Substitutions in a nanobody directed at MntR

A glutamate lies on a helix of the Treponema transcriptional regulator MntR, with one arginine beside it and another a turn away. This protein is our target, and the binder is a nanobody. All structures and changes in binding described here are computed, and none has been checked by measurement.

Target sequence: MYESGENYLETVLILQKEHDVVRSIDIARKLGVSKPSVSRAMGLLRQAGYIEMPENGPVFLTEKGRAEAERIYSRHCGLTSFLEKITGVSRAQAEENACRIEHIIDDDVFQGILNYMHTTLK

Starting nanobody: ELQLVESGGGLVQAGGSLTVSCAASGFDLEFFPMGWSRQAPGKERELVAYIGILGSKTYEDTVKGRFTISRDNAKNTLYLQMNSLKPEDTAMYYCARLNYGGNPVLYWGQGTQVTVSG

Here is the predicted structure of the unmutated complex.
């Protein structure tokens, strides 16, 4: 899955905590992107089986979509904590940099970071 | 070494309450979906409670409203509070680290026995 698709998918997961129903307009507002861009991304995610979206209706994560969104969010949280701990920067700065890394890092590298944080930085 | 160690099981009267705990070591449980499974004698193991990495909770229908899953990330510990216990809840209870999306179970502990007498 491409980096932009991962951003959209993660955003759906996060918005589900904030709203009972997630709609394309909520995604557009959260990401600061146009509604046509959201519509195109949702179409691709739906075709790939990550979401269900009735015509002009709410966006739902499929089981596949939820699994992938949770994986991406785990990287977001883990990398944020890691960067904050090793550099001492603010959580906001750590989070911004984690967002840049979370989509490109290999899973075994990320798991190694989690293991290091657990064993060495606790 | 990755370990999940359950505790807090025991004998309890029907209608009573019990909390089981799961100490995780070798990983930080806050970064993974977690759950509780149970297996009664002669039955298949079933997932009864789930907590996602964002804290969303899901329960099997027969325990909904009676059981509460929670976690304490500072103690690296998962909990299951069981209220209004019934003899049907008698089972070995297993802590589980789940795959993303809540299935399938990747790791589980050795379990703690909960026995509910009428």
């Amino acid at each position: 899955m491409y980096e932009s698709g991962e951003n959209y998918l993660e955003t759906v997961l996060i918005l589900q905590k904030e709203h009972d129903v997630v709609r394309s307009i909520d995604i557009a507002r959260k990401l600061g992107v146009s509604k046509p861009s959201v519509s195109r991304a949702m179409g691709l995610l739906r075709q790939a089986g990550y979401i269900e979206m009735p015509e002009n209706g709410p966006v739902f994560l499929t089981e596949k979509g939820r699994a992938e969104a949770e994986r991406i969010y785990s990287r977001h949280c883990g990398l944020t904590s890691f960067l904050e701990k090793i550099t001492g920067v603010s959580r906001a700065q750590a989070e911004e940099n984690a967002c840049r890394i979370e989509h490109i890092i290999d899973d075994d590298v990320f798991q190694g970071i989690l293991n290091y944080m657990h064993t060495t930085l606790k | 070494e990755l370990q999940l160690v359950e505790s807090g099981g025991g004998l309890v009267q029907a209608g009573g309450s019990l909390t089981v705990s799961c100490a995780a070591s070798g990983f930080d449980l806050e970064f993974f979906p977690m759950g509780w499974s149970r297996q009664a004698p002669g039955k298949e193991r079933e997932l009864v409670a789930y907590i996602g990495i964002l804290g969303s909770k899901t329960y099997e229908d027969t325990v909904k409203g009676r059981f509460t899953i929670s976690r304490d990330n500072a103690k690296n510990t998962l909990y299951l509070q069981m209220n209004s216990l019934k003899p049907e809840d008698t089972a070995m209870y297993y802590c589980a680290r789940l795959n993303y999306g809540g299935n399938p179970v990747l790791y589980w502990g050795q379990g703690t026995q909960v026995t509910v007498s009428g």

Numbering runs sequentially along each chain, without an antibody scheme, making that target glutamate E70. Each variant is built from the reference, the best design so far, and its substitutions are kept only if it becomes the new reference.

The first variant combines L54E in CDR2 with G101Y in CDR3. The starting nanobody cannot be placed reliably on the target, so the original contacts are unknown. The predicted verdict is destabilizing for binding. The variant's placement is also uncertain, leaving no structural explanation.

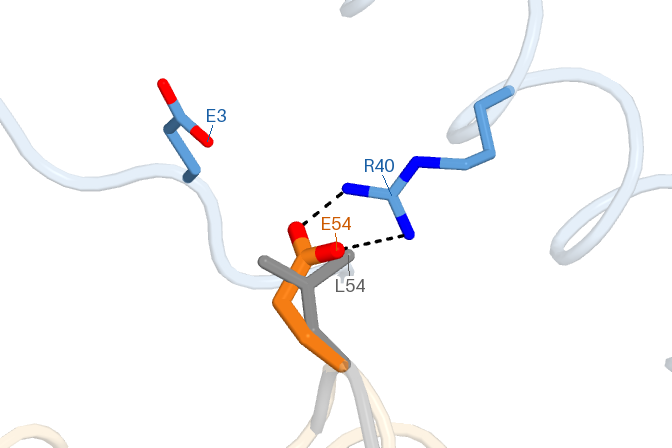
L54E near target E3 and R40, with the old binder laid onto the new pose; old side chains are gray, new ones orange and target residues blue. These views use one predicted model apiece and draw its polar contacts as dashes; the discussion ignores those that don't recur across predictions.

Y100F removes a hydroxyl from a CDR3 tyrosine whose partners are likewise unknown. If it goes ahead, the reference is expected to be outperformed. The nanobody now has a defined position, with F100 against target E70, R71 and S74. A less polar ring may be easier to bury there. This variant becomes the reference.

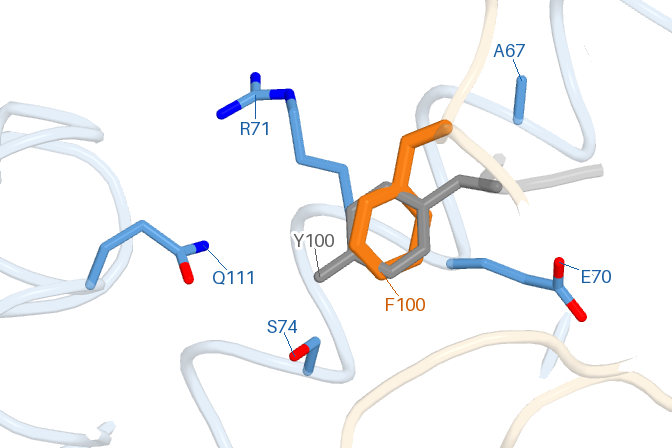
Y100F beside target E70, R71 and S74.

Next come F31R, F32M, G52N and F100H. In CDR1, F31 lies against target C77, G78, L114 and M117, and F32 against L114. G52 grazes target E70, which F100 also touches. The variant seems, in the model, to bind far less strongly than the reference. No reliable complex emerges, plausibly because three hydrophobic rings are lost together.

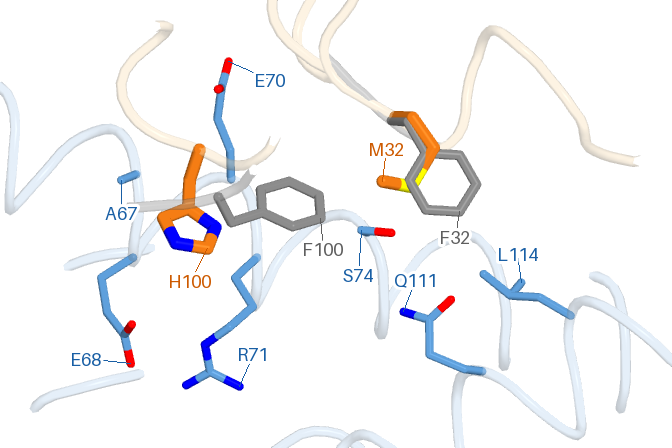
F100H and F32M near target E70, R71, S74 and L114.

G52W and S56D replace two small CDR2 residues that skim target E70 and, for S56, R66. The computed verdict is stabilizing for binding, and both are kept. W52 rests on target R66 and E70, while D56 forms a salt bridge with R66. These gains apparently outweigh two costs: D56 sits near the like charge of target E70, and binder Y50 loses its hydrogen bond to that glutamate.

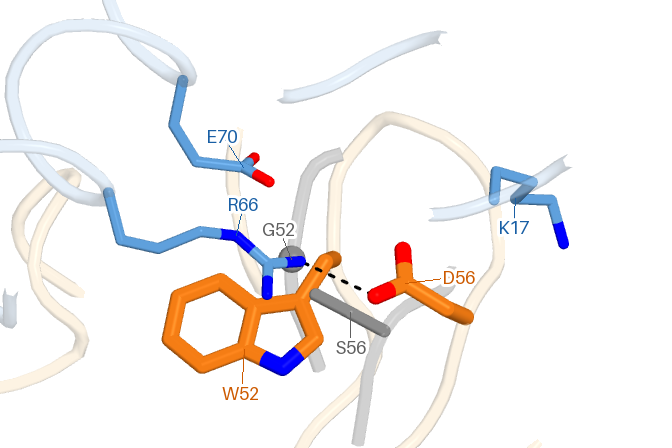
S56D and G52W with target K17, R66 and E70.

Consider F27G, L54I, D56L and G101H. The F27 backbone bonds to target H118, L54 meets target L13, K17 and Y73, D56 pairs with target R66, and G101 brushes target E63 and A67. If these go ahead, the reference is predicted to remain the better binder. G27 keeps the backbone bond, I54 adds contacts with target I14 and E70, and H101 rests on A67. L56 cannot form the salt bridge, however, which may be the larger effect.

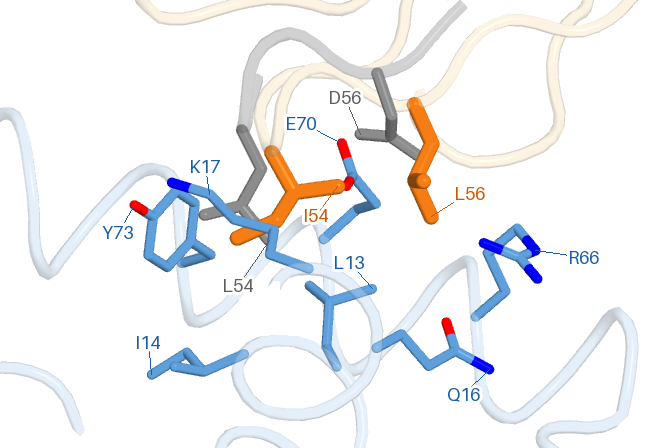
L54I and D56L near target L13, K17, R66 and Y73.

W52N alone removes the ring lying on target R66 and E70. Modelled binding seems about as strong as that of the reference, so W52 stays. N52 and the G101 backbone gain hydrogen bonds to target E70, while the binder's I53 backbone loses one. D56 switches its salt bridge from target R66 to K17 and escapes E70. These exchanges probably cancel.

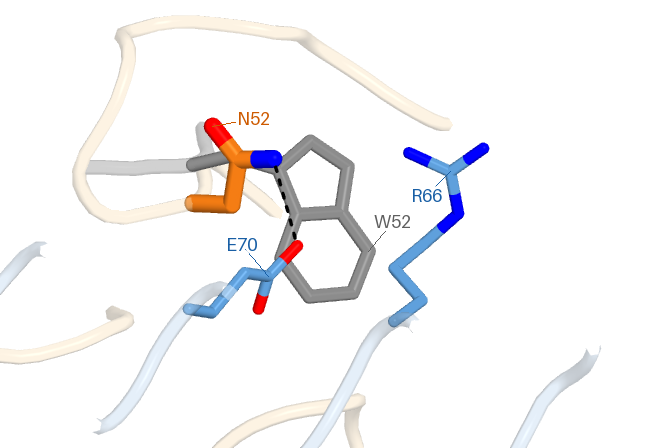
W52N beside target R66 and E70.

G26R, D28A, L54F and D56R alter two residues hydrogen-bonded to target H118, the leucine against target L13, K17 and Y73, and the partner of target R66. The prediction is strongly destabilizing for binding. The variant cannot be placed with confidence. One possible cause is repulsion between R56 and target K17 and R66.

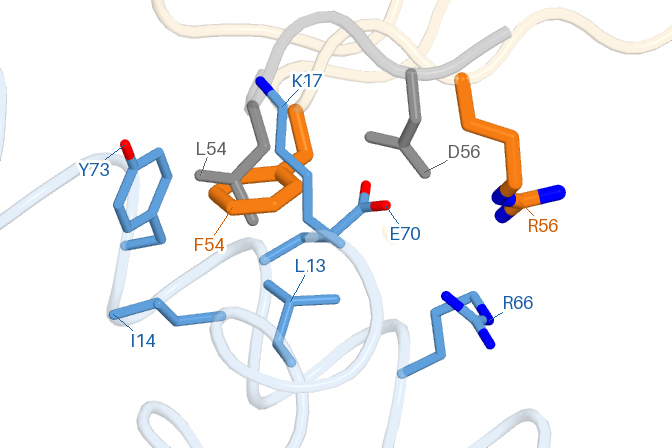
L54F and D56R near target K17, R66 and Y73.

F100Y and N103R both fall in CDR3. F100 currently touches target A67, E70, R71 and S74, whereas N103 has no lasting partner. With this pair, the reference is expected to be surpassed. Y100 keeps the packing and hydrogen-bonds to target S74, and R103 reaches target E63 to form a salt bridge. Either could contribute, and both carry forward.

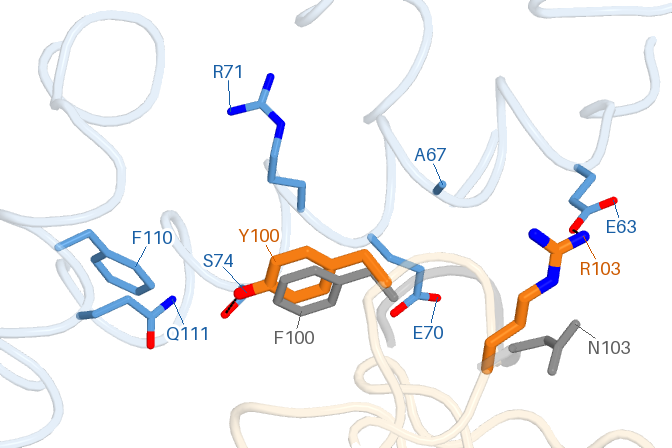
F100Y and N103R with target E63, E70, R71 and S74.

Now take D28Y, F31Y, I53F and R103K. D28 bonds to target H118, F31 covers the patch around target C77, I53 lies on target Y73 and S74, and R103 pairs with target E63. Predicted binding appears much weaker than the reference's. No dependable arrangement is found; the larger side chains may crowd a close fit.

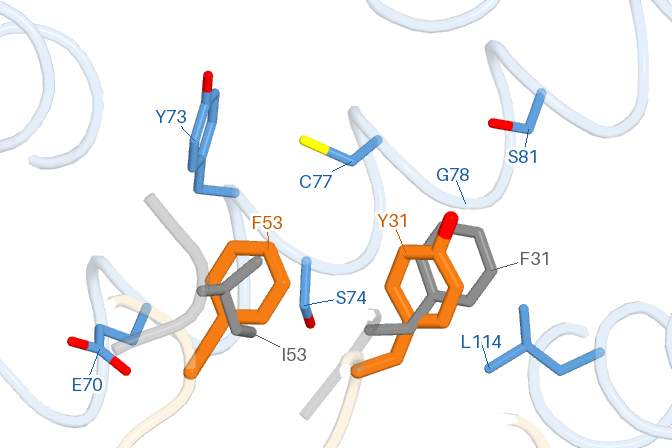
F31Y and I53F near target Y73, S74, C77 and L114.

Another variant carries I53V, L54S, Y100F and G102N. I53 and L54 both touch target Y73, Y100 bonds to target S74, and G102 has no regular contact. The modelled verdict is stabilizing, and all four enter the reference. V53 preserves the isoleucine's contacts, F100 gives up the hydrogen bond, and N102 remains free. S54 bonds through its backbone to target K17 and E70 and through its hydroxyl to E70, a network that may account for the gain.

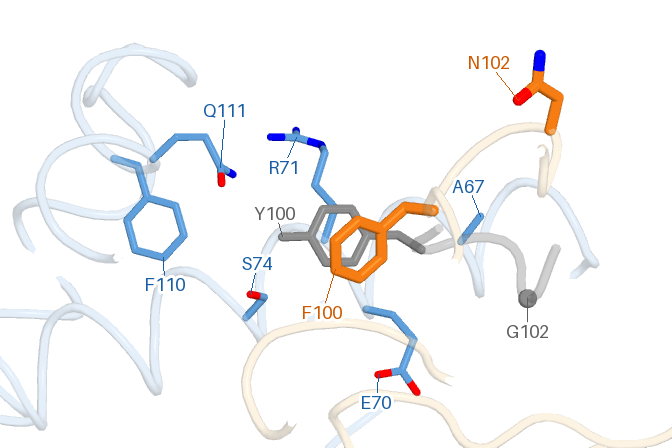
Y100F and G102N near target E70, R71 and S74.

L29I, G101S and P104R change residues with little target contact, only G101 grazing A67. If they go ahead, the reference is predicted to be outperformed, so they are kept. The contacts are essentially unchanged and do not explain the improvement.

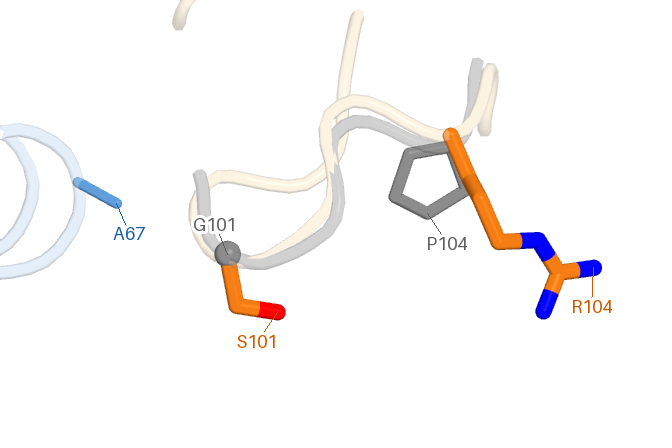
G101S and P104R with target A67.

In D28F, F32D, P33L and R104P, the first two replace residues touching target H118 and L114, respectively, and the others have no steady partners. The variant seems to bind less strongly than the reference in the prediction. F28 lies on target M117 and H118 without the hydrogen bond, and D32 leaves L114. Binder F27, F31 and F100 also lose contacts, suggesting a general loosening.

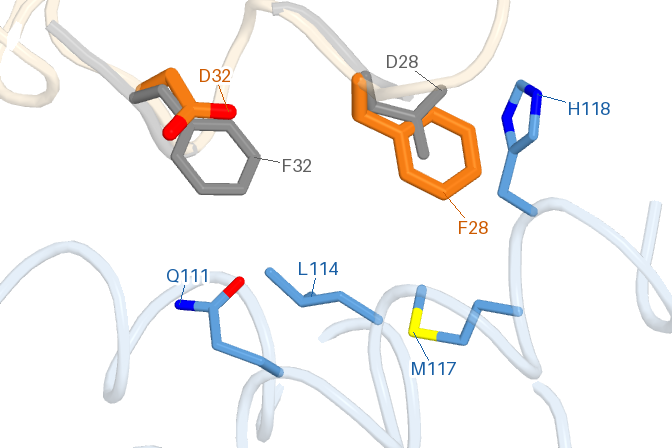
D28F and F32D near target L114, M117 and H118.

F31Q changes only the ring that covers target C77, G78, L114 and M117. The computed verdict is severely destabilizing for binding. Of that patch, Q31 retains only L114, which binder F32 no longer touches. A new hydrogen bond to target S74 and a salt bridge from D28 to target K122 apparently cannot repay the lost hydrophobic burial.

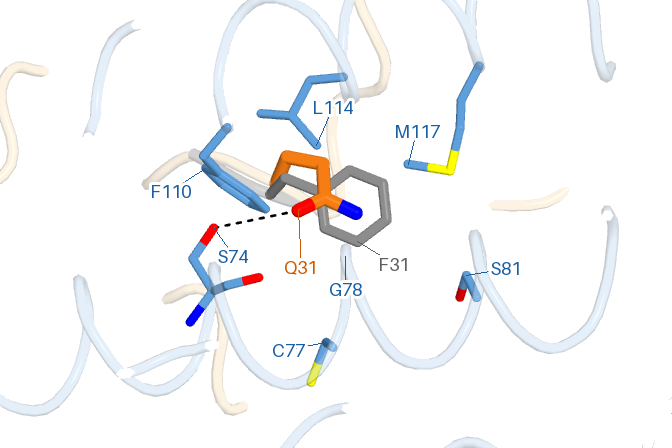
F31Q among target S74, C77, G78, L114 and M117.

D28F and F100Y replace the aspartate bonded to target H118 and the ring on target E70, R71 and S74. If both are made, the reference is expected to be the far better binder. F28 again trades a hydrogen bond for packing, while Y100 does the reverse at target S74. Either trade could be costly.

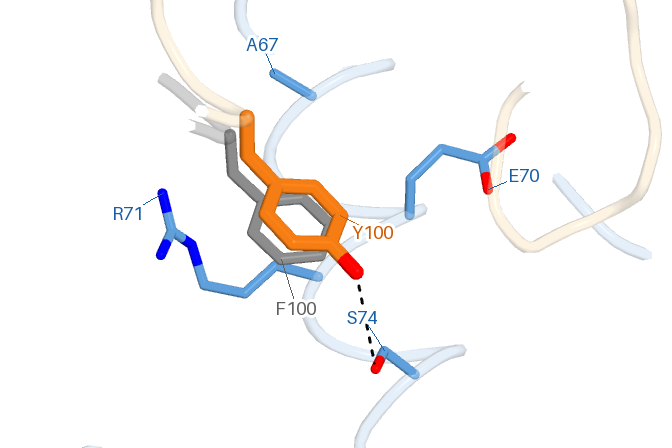
F100Y beside target E70, R71 and S74.

F32L shrinks the side chain resting on target L114. This variant appears weaker than the reference in computed binding. L32 makes no sustained contact, so hydrophobicity without the ring's reach is probably insufficient.

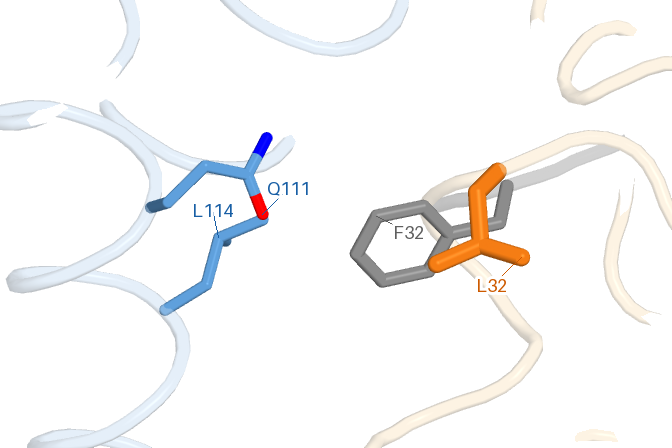
F32L near target Q111 and L114.

W52R, S54W and D56L rework CDR2, where W52 covers target R66, A67 and E70, S54 bonds to target K17 and E70, and D56 now pairs with target K17 and R66. The predicted effect is strongly destabilizing. The nanobody loses its defined position, perhaps because it gains a positive charge and loses a negative one beside basic target residues.

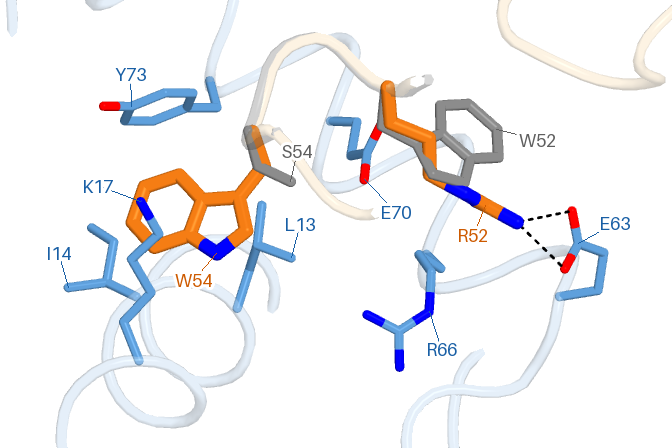
S54W and W52R near target K17, R66, E70 and Y73.

Of the residues changed by F32N, P33G, N99D and V105P, only F32 steadily touches the target, at L114. With these substitutions, the reference is expected to remain much the stronger binder. None of the new residues holds a contact. Losing the ring probably contributes, and removing one proline while adding another may disturb the loops.

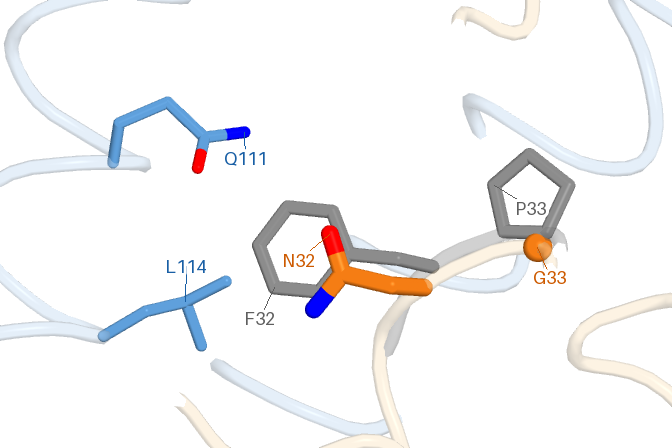
F32N and P33G near target Q111 and L114.

P33L and T58Y replace residues without persistent target contacts. The variant seems, by prediction, to bind about as strongly as the reference and is not kept. Neither new side chain engages the target, and the loss of F100 packing against target S74 apparently costs little.

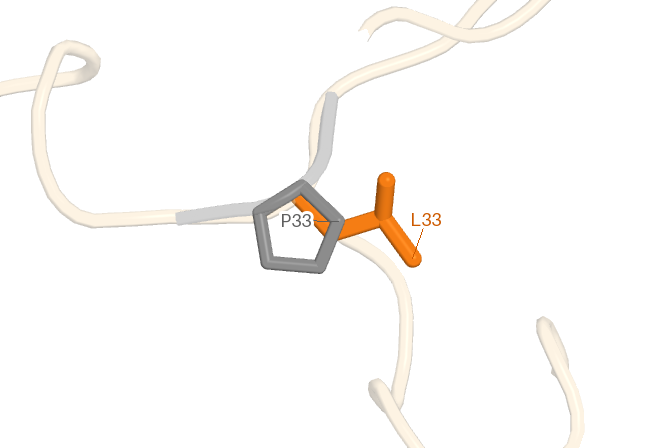
P33L, with no target residue close enough to draw.

The best design is therefore the reference established by L29I, G101S and P104R, which also carries G52W, I53V, L54S, S56D, Y100F, G102N and N103R. It has a confidently modelled interface and is predicted to bind far better than the starting nanobody.

Final nanobody: ELQLVESGGGLVQAGGSLTVSCAASGFDIEFFPMGWSRQAPGKERELVAYIWVSGDKTYEDTVKGRFTISRDNAKNTLYLQMNSLKPEDTAMYYCARLNFSNRRVLYWGQGTQVTVSG

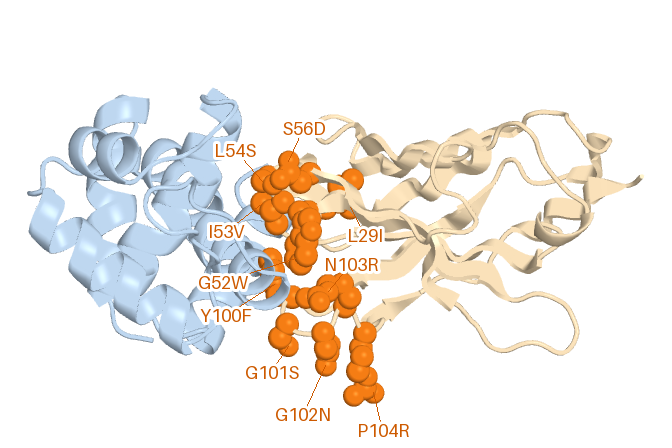
The final complex, with the target pale blue, the binder pale orange and side chains that differ from the start as orange spheres.

The predictions favor a binder that covers this target's hydrophobic patch and surrounds E70. In CDR1, that means phenylalanine at 31 over target C77, G78, L114 and M117, another at 32, and hydrogen bonds to target H118 from D28 and the neighboring backbone. In CDR2, they favor tryptophan or asparagine at 52, a compact hydrophobic residue at 53, serine at 54 bonding to target E70, and aspartate at 56 facing target K17 and R66. In CDR3, they favor an aromatic ring at 100, preferably phenylalanine, and arginine at 103 opposite target E63.

They disfavor a polar side chain at 31 and a smaller one at 32. Bulky rings at 28, 53 or 54 and loss of the acid at 56 also look best avoided, although that evidence comes only from combined substitutions.